The starting design is an antibody Fv directed at the terminase small subunit from Morganellaceae. Its heavy chain (HC) and light chain (LC) are each numbered sequentially.

Target: AQTDTQESAQPFNLSNYGLNDMQVRFVEEYLIDLNRTAAYRRAGYKGEGNTAYVNASRLLRNAKVSRAIRDALGERSRRVKITQD

Starting design: VH: DVQLQESGPSLVKPSQTLSLTCSVTGDTRDFPYWSWIRKFPGNRLEYMGYVNYDGVTVYNPSLKSRISITRDTSKNQYYLDLNSVTTEDTATYYCANLNAMYWGQGTLVTVSA VL: DIVLTQSPATLSVTPGNSVSLSCRASQSVRIYLHWYQQKSHESPRLLIKAVSRLESGIPSRFSGSGSGTDFTLSINSVETEDFGMYFCQQSGAFPLTFGGGTKLEIK

The two are predicted to dock like this:
């Protein structure tokens, strides 16, 4: 009952992804405007220009960070139970 | 600076597929999420869905069986297909980056017999 | 879906006066609440992201406040170019949703 609807409608919670503090800040900032370089710097990472872009891109590929962002943006598994196979 | 422009037909008949193209120019490397948004008569806005640089798509559940968003990264173009349209799909269609810092100019699509 | 309710639906104001526009969310969106302006025959323009972060190029007479479920866009000393529609939009939960808008018109 409540758990099924709660899964889809609940505001995003980052505590379940194993992120360190800087990664949490990065994800929170990234979800504001989806700008990787700006979010990387707003989260407190050092670097500017292309260096920040490259490092932000690497951070976005981190499995835990990527999963947190995908879940927050609604990218749910197409195997939601089923049956499509 | 990023610029977006929608193109496609302005009139579509019921039951057909509405197809639009978004052409994007400028430095987009920091904006990997591109979306379609529509504004109905009466000023109601609806996010339709988006596609990211890797081709992963997410659709508004209200449209999921009818909508397809695709892309051609070599042309920096993004495409909307909305199947089986009805007059209730009449709206101004915009492409935009996902959190909508940049918007196209919008194109009115009328669905009418 | 998170419903965003904007009030009032229409706000008539004499230029020079200040106004506040309300956006209320059906569940918390934390800080992921954004404000747009749309003038006649134009595309929407982002004014404020994350409740209170003013976009570059937007006049300082615009400001935002609130948290969780209750948010306010304020315009100090409204100017004639400010008339038009104002929308709030949330990105704290999927699907992303917009409020119904507030029309700001000259009194």
């Amino acid at each position: 009952a409540q758990t099924d609807t709660q899964e889809s409608a609940q505001p995003f919670n980052l505590s379940n992804y194993g992120l360190n503090d800087m990664q949490v800040r990065f994800v929170e900032e990234y979800l504001i405007d989806l700008n990787r370089t700006a979010a990387y710097r707003r989260a407190g990472y050092k670097g500017e220009g292309n260096t920040a872009y490259v490092n932000a891109s690497r951070l976005l590929r981190n499995a835990k960070v990527s999963r947190a962002i995908r879940d927050a943006l609604g990218e749910r598994s197409r195997r939601v139970k089923i049956t499509q196979d | 600076d990023v610029q977006l422009q929608e193109s496609g037909p302005s009139l579509v008949k019921p039951s057909q597929t509405l197809s639009l193209t978004c052409s994007v120019t400028g430095d987009t490397r920091d904006f990997p999420y591109w979306s379609w948004i529509r504004k109905f008569p009466g000023n109601r806005l609806e996010y339709m869905g988006y596609v990211n640089y890797d081709g992963v798509t997410v659709y508004n559940p209200s449209l999921k069986s009818r909508i397809s968003i695709t892309r051609d990264t070599s042309k920096n173009q993004y495409y909307l297909d909305l199947n089986s349209v009805t007059t209730e799909d009449t709206a101004t269609y915009y492409c935009a980056n996902l959190n909508a810092m940049y918007w196209g100019q919008g194109t009115l699509v009328t669905v009418s017999a | 879906d998170i419903v965003l309710t904007q009030s009032p639906a229409t706000l008539s104001v004499t230029p020079g006066n200040s106004v506040s526009l309300s956006c209320r969310a059906s569940q918390s969106v934390r800080i992921y609440l954004h404000w747009y302006q749309q003038k006649s025959h134009e595309s929407p323009r982002l004014l404020i992201k994350a409740v209170s972060r003013l976009e570059s190029g937007i006049p300082s007479r615009f400001s935002g406040s609130g948290s969780g479920t209750d948010f306010t866009l304020s315009i100090n000393s409204v100017e004639t170019e400010d008339f038009g529609m104002y929308f709030c939009q949330q990105s704290g939960a999927f699907p992303l949703t917009f409020g119904g808008g507030t029309k700001l018109e000259i009194k």

HC residues 29 to 31 lie against the target's Asn35 to Thr37, while HC Tyr33 rests on target Tyr30, Leu34 and Leu73. The LC surrounds target Ile32 and forms salt bridges with Glu28, Glu29 and Asp33 of the same helix. However plausible they seem, all structures and binding effects here are computed, not measured.

## Mutant 1

Problem: What do HC F31Y, HC T57S and LC A93L do together?

Solution: Predicted binding is improved, and this becomes the running best. HC Phe31 only leaned on target Asn35, whereas tyrosine, with its added hydroxyl, hydrogen-bonds to it. HC Asn52 also gains a hydrogen bond to target Glu75. The other two sites make no lasting contact, so Tyr31 is a plausible but unproven cause.

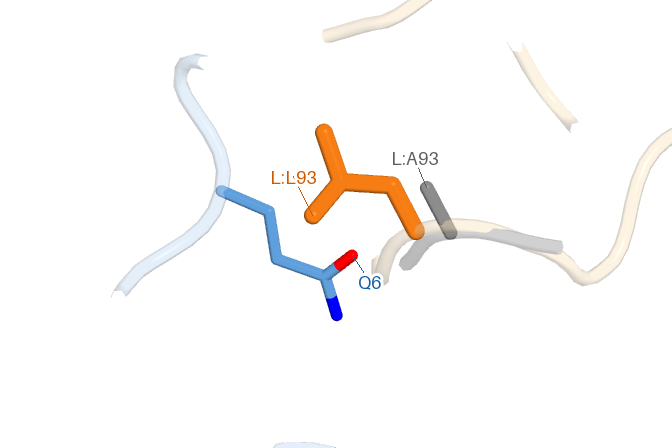
LC A93L is shown near target Gln6, with the old side chain gray, the new one orange and the target blue. Here and below, any dashes link polar atoms that lie close in one sampled model; only those that persist from model to model count as bonds in the text.

## Mutant 2

Problem: How does HC P32A fare in CDR-H1?

Solution: It is predicted to bind better and is carried forward. Both proline and alanine only graze the target, but the neighbors gain: HC Asp30 pairs its backbone with that of target Arg36, and HC Tyr31 reaches target Leu34. Removing the rigid ring may let the loop settle.

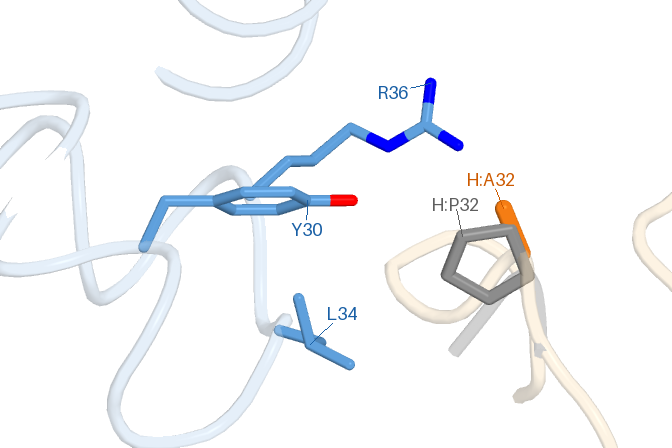
HC P32A is shown with target Tyr30, Leu34 and Arg36.

## Mutant 3

Problem: What follows from HC R29W, HC D30Q and LC A50Y?

Solution: The calculation strongly disfavors them. In the running best, HC Arg29 hydrogen-bonds to target Asn50, HC Asp30 to target Arg36 and Thr37, and LC Ala50 sits against target Ile32. Bulkier replacements may not fit, but the mutant cannot be placed reliably enough to tell.

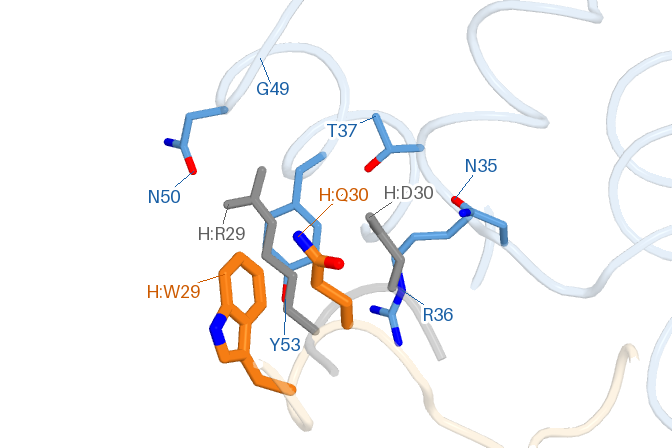
HC D30Q and R29W are laid onto the earlier pose, near target Asn35 to Thr37, Asn50 and Tyr53.

## Mutant 4

Problem: Does LC L93I matter in CDR-L3?

Solution: Predicted binding is about unchanged, so leucine stays. Leucine brushes target Ala9, while isoleucine lies against target Gln10 and Pro11. Contact with this loop seems to add little.

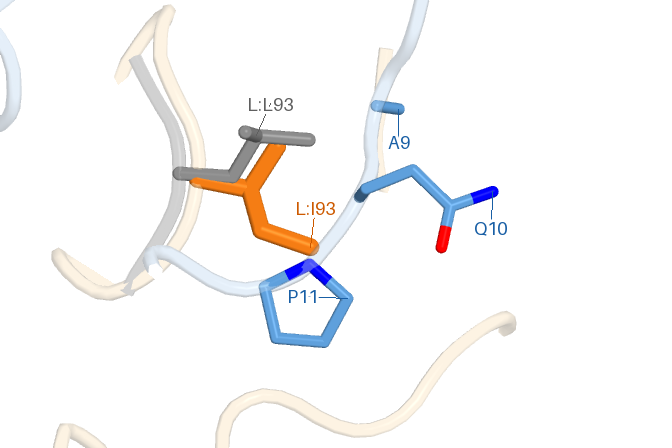
LC L93I is shown by target Ala9 to Pro11, with the old binder laid onto the new pose.

## Mutant 5

Problem: What about HC R29T, HC V58L and LC H34D?

Solution: By the model, this mutant is far less likely to bind. HC Thr29 still meets target Tyr53 but loses the bond to Asn50. HC Leu58 keeps valine's partners, though HC Tyr50 loses its bond to target Leu73. LC Asp34 gives up histidine's faint touch on target Ile32 and may be repelled by that acidic helix. Their separate effects are unresolved.

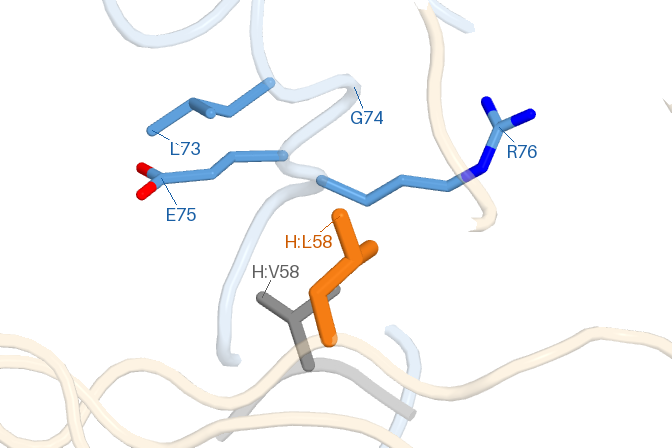
HC V58L is shown with target Leu73 to Arg76.

## Mutant 6

Problem: What does HC V58L do alone?

Solution: The calculation has no clear preference, and valine stays. This CDR-H2 residue keeps target Gly74 and trades Glu75 for Arg78, while HC Tyr50 again loses its hydrogen bond. The previous drop therefore probably involves HC R29T, LC H34D or both.

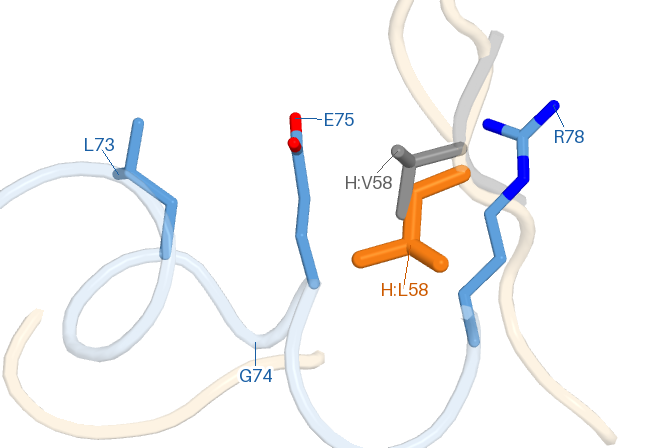
HC V58L is shown with target Leu73 to Glu75 and Arg78.

## Mutant 7

Problem: What happens when LC L93A restores the original alanine?

Solution: It is predicted to bind about equally, and leucine is retained. Only the faint contact with target Ala9 disappears, suggesting that the first mutant's gain comes from its HC edits.

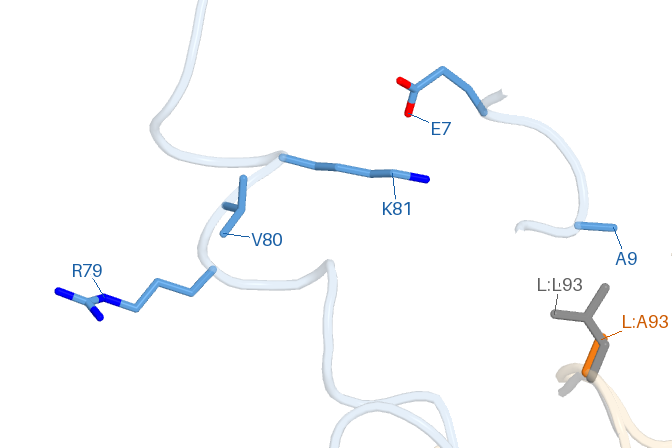
LC L93A is shown with target Glu7, Ala9 and Arg79 to Lys81.

## Mutant 8

Problem: How do HC D30P, HC Y33R and LC G92D fare?

Solution: Predicted binding is greatly reduced, and no dependable placement emerges. Proline lacks the backbone NH and carboxylate that HC Asp30 offers target Arg36 and Thr37. Arginine brings charge to where HC Tyr33 met the largely nonpolar target Tyr30 and Leu73. LC Gly92 had no stable contact, but any of the three edits could contribute.

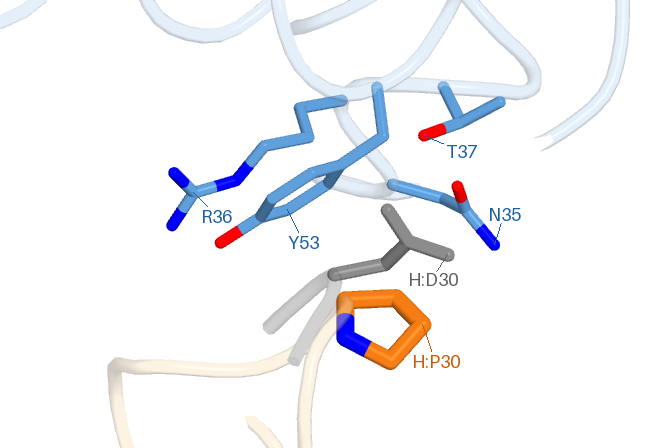
HC D30P is laid onto the earlier pose, beside target Asn35 to Thr37 and Tyr53.

## Mutant 9

Problem: What comes of pairing HC V58L with LC L93V?

Solution: Predicted binding holds level, and neither is kept. HC Leu58 covers target Gly74 and Glu75 as valine did, and LC Val93 skims target Pro11 instead of Ala9. Both sites appear tolerant of aliphatic swaps.

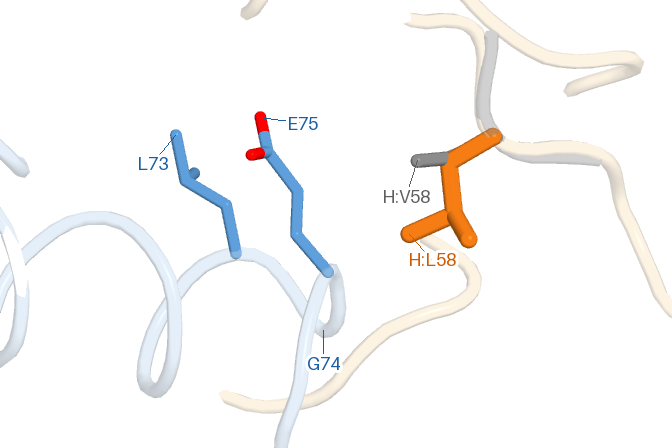
HC V58L is shown with target Leu73, Gly74 and Glu75.

## Mutant 10

Problem: What is the effect of HC Y33I in CDR-H1?

Solution: It is predicted to bind worse. Tyrosine lay against target Tyr30 and Leu73, whereas isoleucine scarcely reaches target Leu34 and Leu73, and the binder shifts. A shorter, branched side chain apparently cannot fill the ring's place.

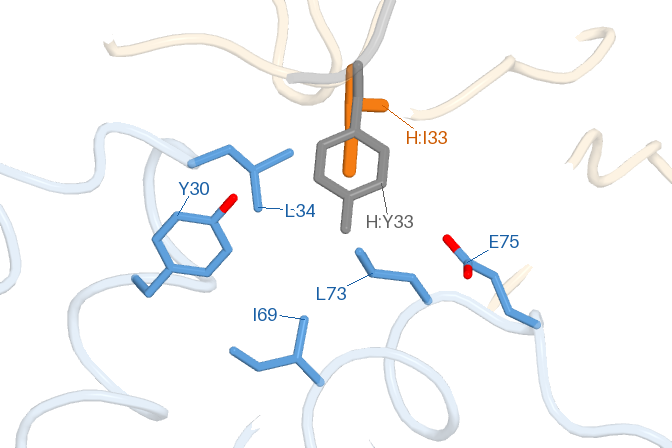
HC Y33I is shown with target Tyr30, Leu34 and Leu73.

## Mutant 11

Problem: What is the effect of HC Y33F?

Solution: By the model, it is about as likely to bind, and tyrosine stays. Phenylalanine preserves the contacts with target Tyr30 and Leu73. Alongside the isoleucine result, this suggests that the ring matters and the hydroxyl is dispensable.

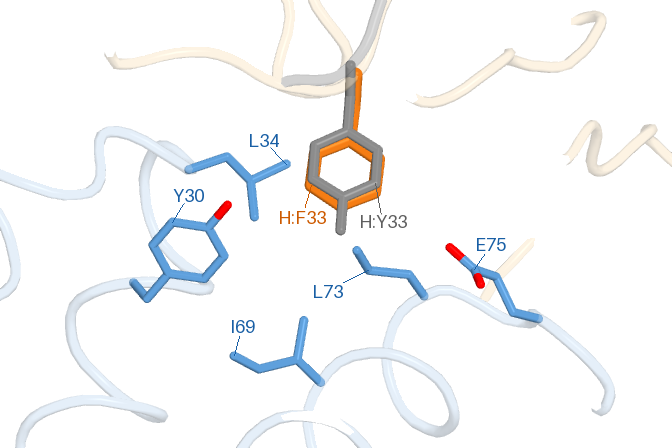
HC Y33F is shown with target Tyr30, Leu34 and Leu73.

## Mutant 12

Problem: What do HC L98G and HC N99G do in CDR-H3?

Solution: The calculation favors the pair, which joins the running best. HC Leu98 touched target Leu34 and Leu73, and HC Asn99 hydrogen-bonded to the backbone of target Leu31 and Ile32. The glycines make only glancing contact, while HC Met101 now meets target Asp33. Contacts alone do not explain the gain; relief of crowding or backbone strain might.

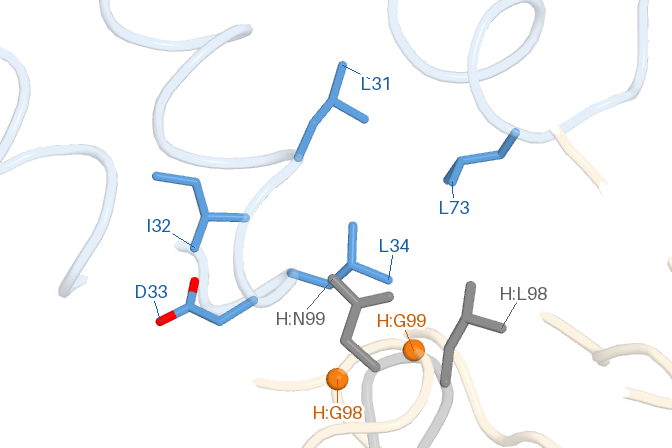
HC L98G and N99G are shown with target Leu31 to Leu34 and Leu73.

## Mutant 13

Problem: Where do HC Y50Q, HC Y53L and LC S28L lead?

Solution: Predicted binding is essentially unchanged, and none is adopted. HC Gln50 loses tyrosine's hydrogen bond and close fit to target Leu73. The other two sites lose marginal contacts with target Leu60 and Pro11. These interactions seem expendable, unless the edits offset one another.

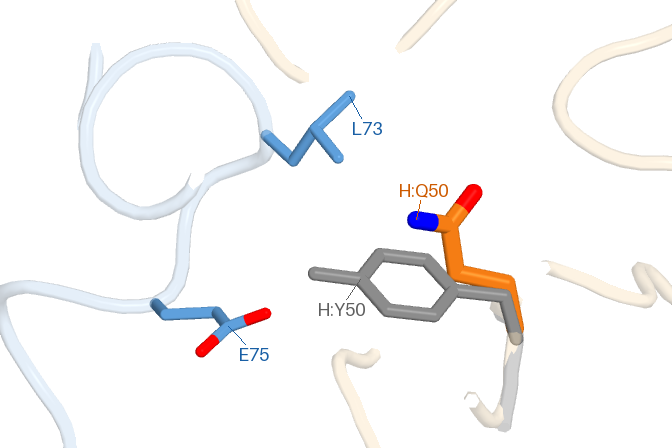
HC Y50Q is shown with target Leu73 and Glu75.

## Mutant 14

Problem: Does LC I31L make a difference in CDR-L1?

Solution: The calculation rates it about even, so isoleucine remains. Both isomers rest on target Ile32, presumably supplying similar nonpolar surface.

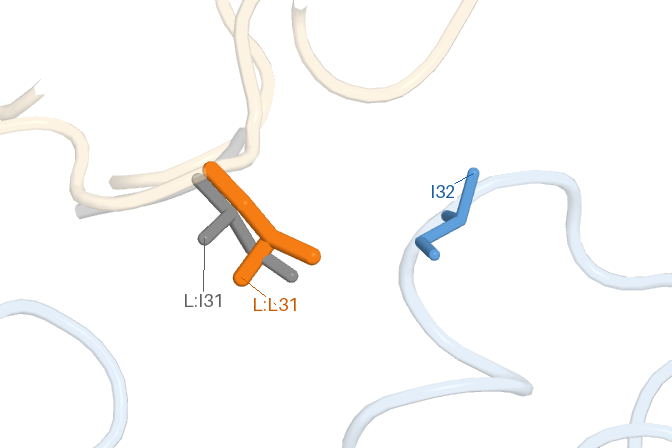
LC I31L is shown with target Ile32.

## Mutant 15

Problem: What results from HC R29I, HC V56R and LC R30H?

Solution: The mutant is predicted to bind far worse. HC Ile29 loses arginine's hold on target Arg36, Asn50 and Tyr53, and HC Arg56 loses valine's contact with target Glu75. LC His30 meets target Phe12 in place of the salt bridge to Glu28. The binder shifts, and HC Asp30 parts from target Asn35 and Arg36. Lost polar anchors are a likely cause, though no edit is isolated.

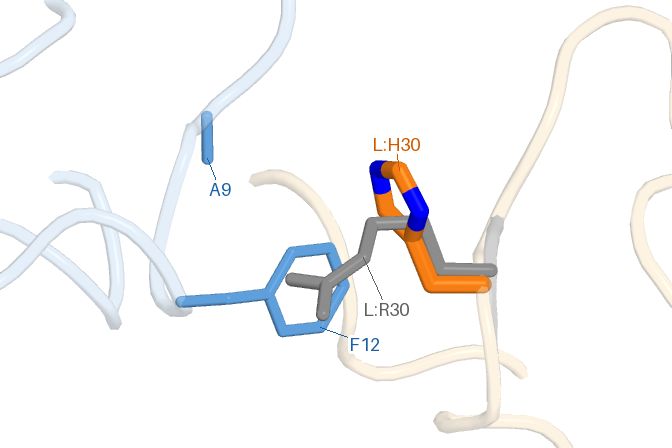
LC R30H is shown by target Ala9 and Phe12, with the old binder laid onto the new pose.

## The resulting design

The overall best carries HC F31Y, P32A, T57S, L98G and N99G with LC A93L, and is predicted to bind far better than the start.

Final design: VH: DVQLQESGPSLVKPSQTLSLTCSVTGDTRDYAYWSWIRKFPGNRLEYMGYVNYDGVSVYNPSLKSRISITRDTSKNQYYLDLNSVTTEDTATYYCANGGAMYWGQGTLVTVSA VL: DIVLTQSPATLSVTPGNSVSLSCRASQSVRIYLHWYQQKSHESPRLLIKAVSRLESGIPSRFSGSGSGTDFTLSINSVETEDFGMYFCQQSGLFPLTFGGGTKLEIK

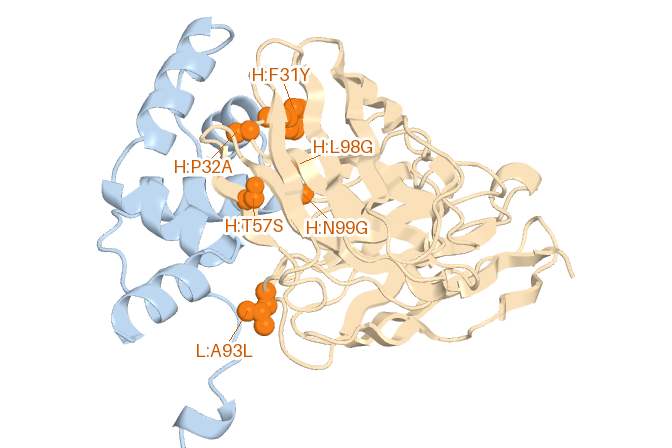
The final complex shows the target in pale blue, the binder in pale orange and the changed side chains as orange spheres.

The predictions favor a CDR-H1 fitted closely to target Leu34 through Thr37, with hydrogen-bonding side chains at HC Arg29, Asp30 and Tyr31, followed by alanine rather than proline. They favor an aromatic ring at HC 33 against target Tyr30 and Leu73, and glycines together at HC 98 and 99. The best model also keeps LC Ile31, Tyr32 and Ala50 around target Ile32, and the basic LC Arg30, Lys49 and Arg53 opposite that helix's acidic residues.

Aliphatic swaps at HC 58, LC 31 and LC 93 change little in the calculation. It argues against removing the ring at HC 33 and, less certainly because those edits come in groups, against replacing HC Arg29, HC Asp30 or LC Arg30.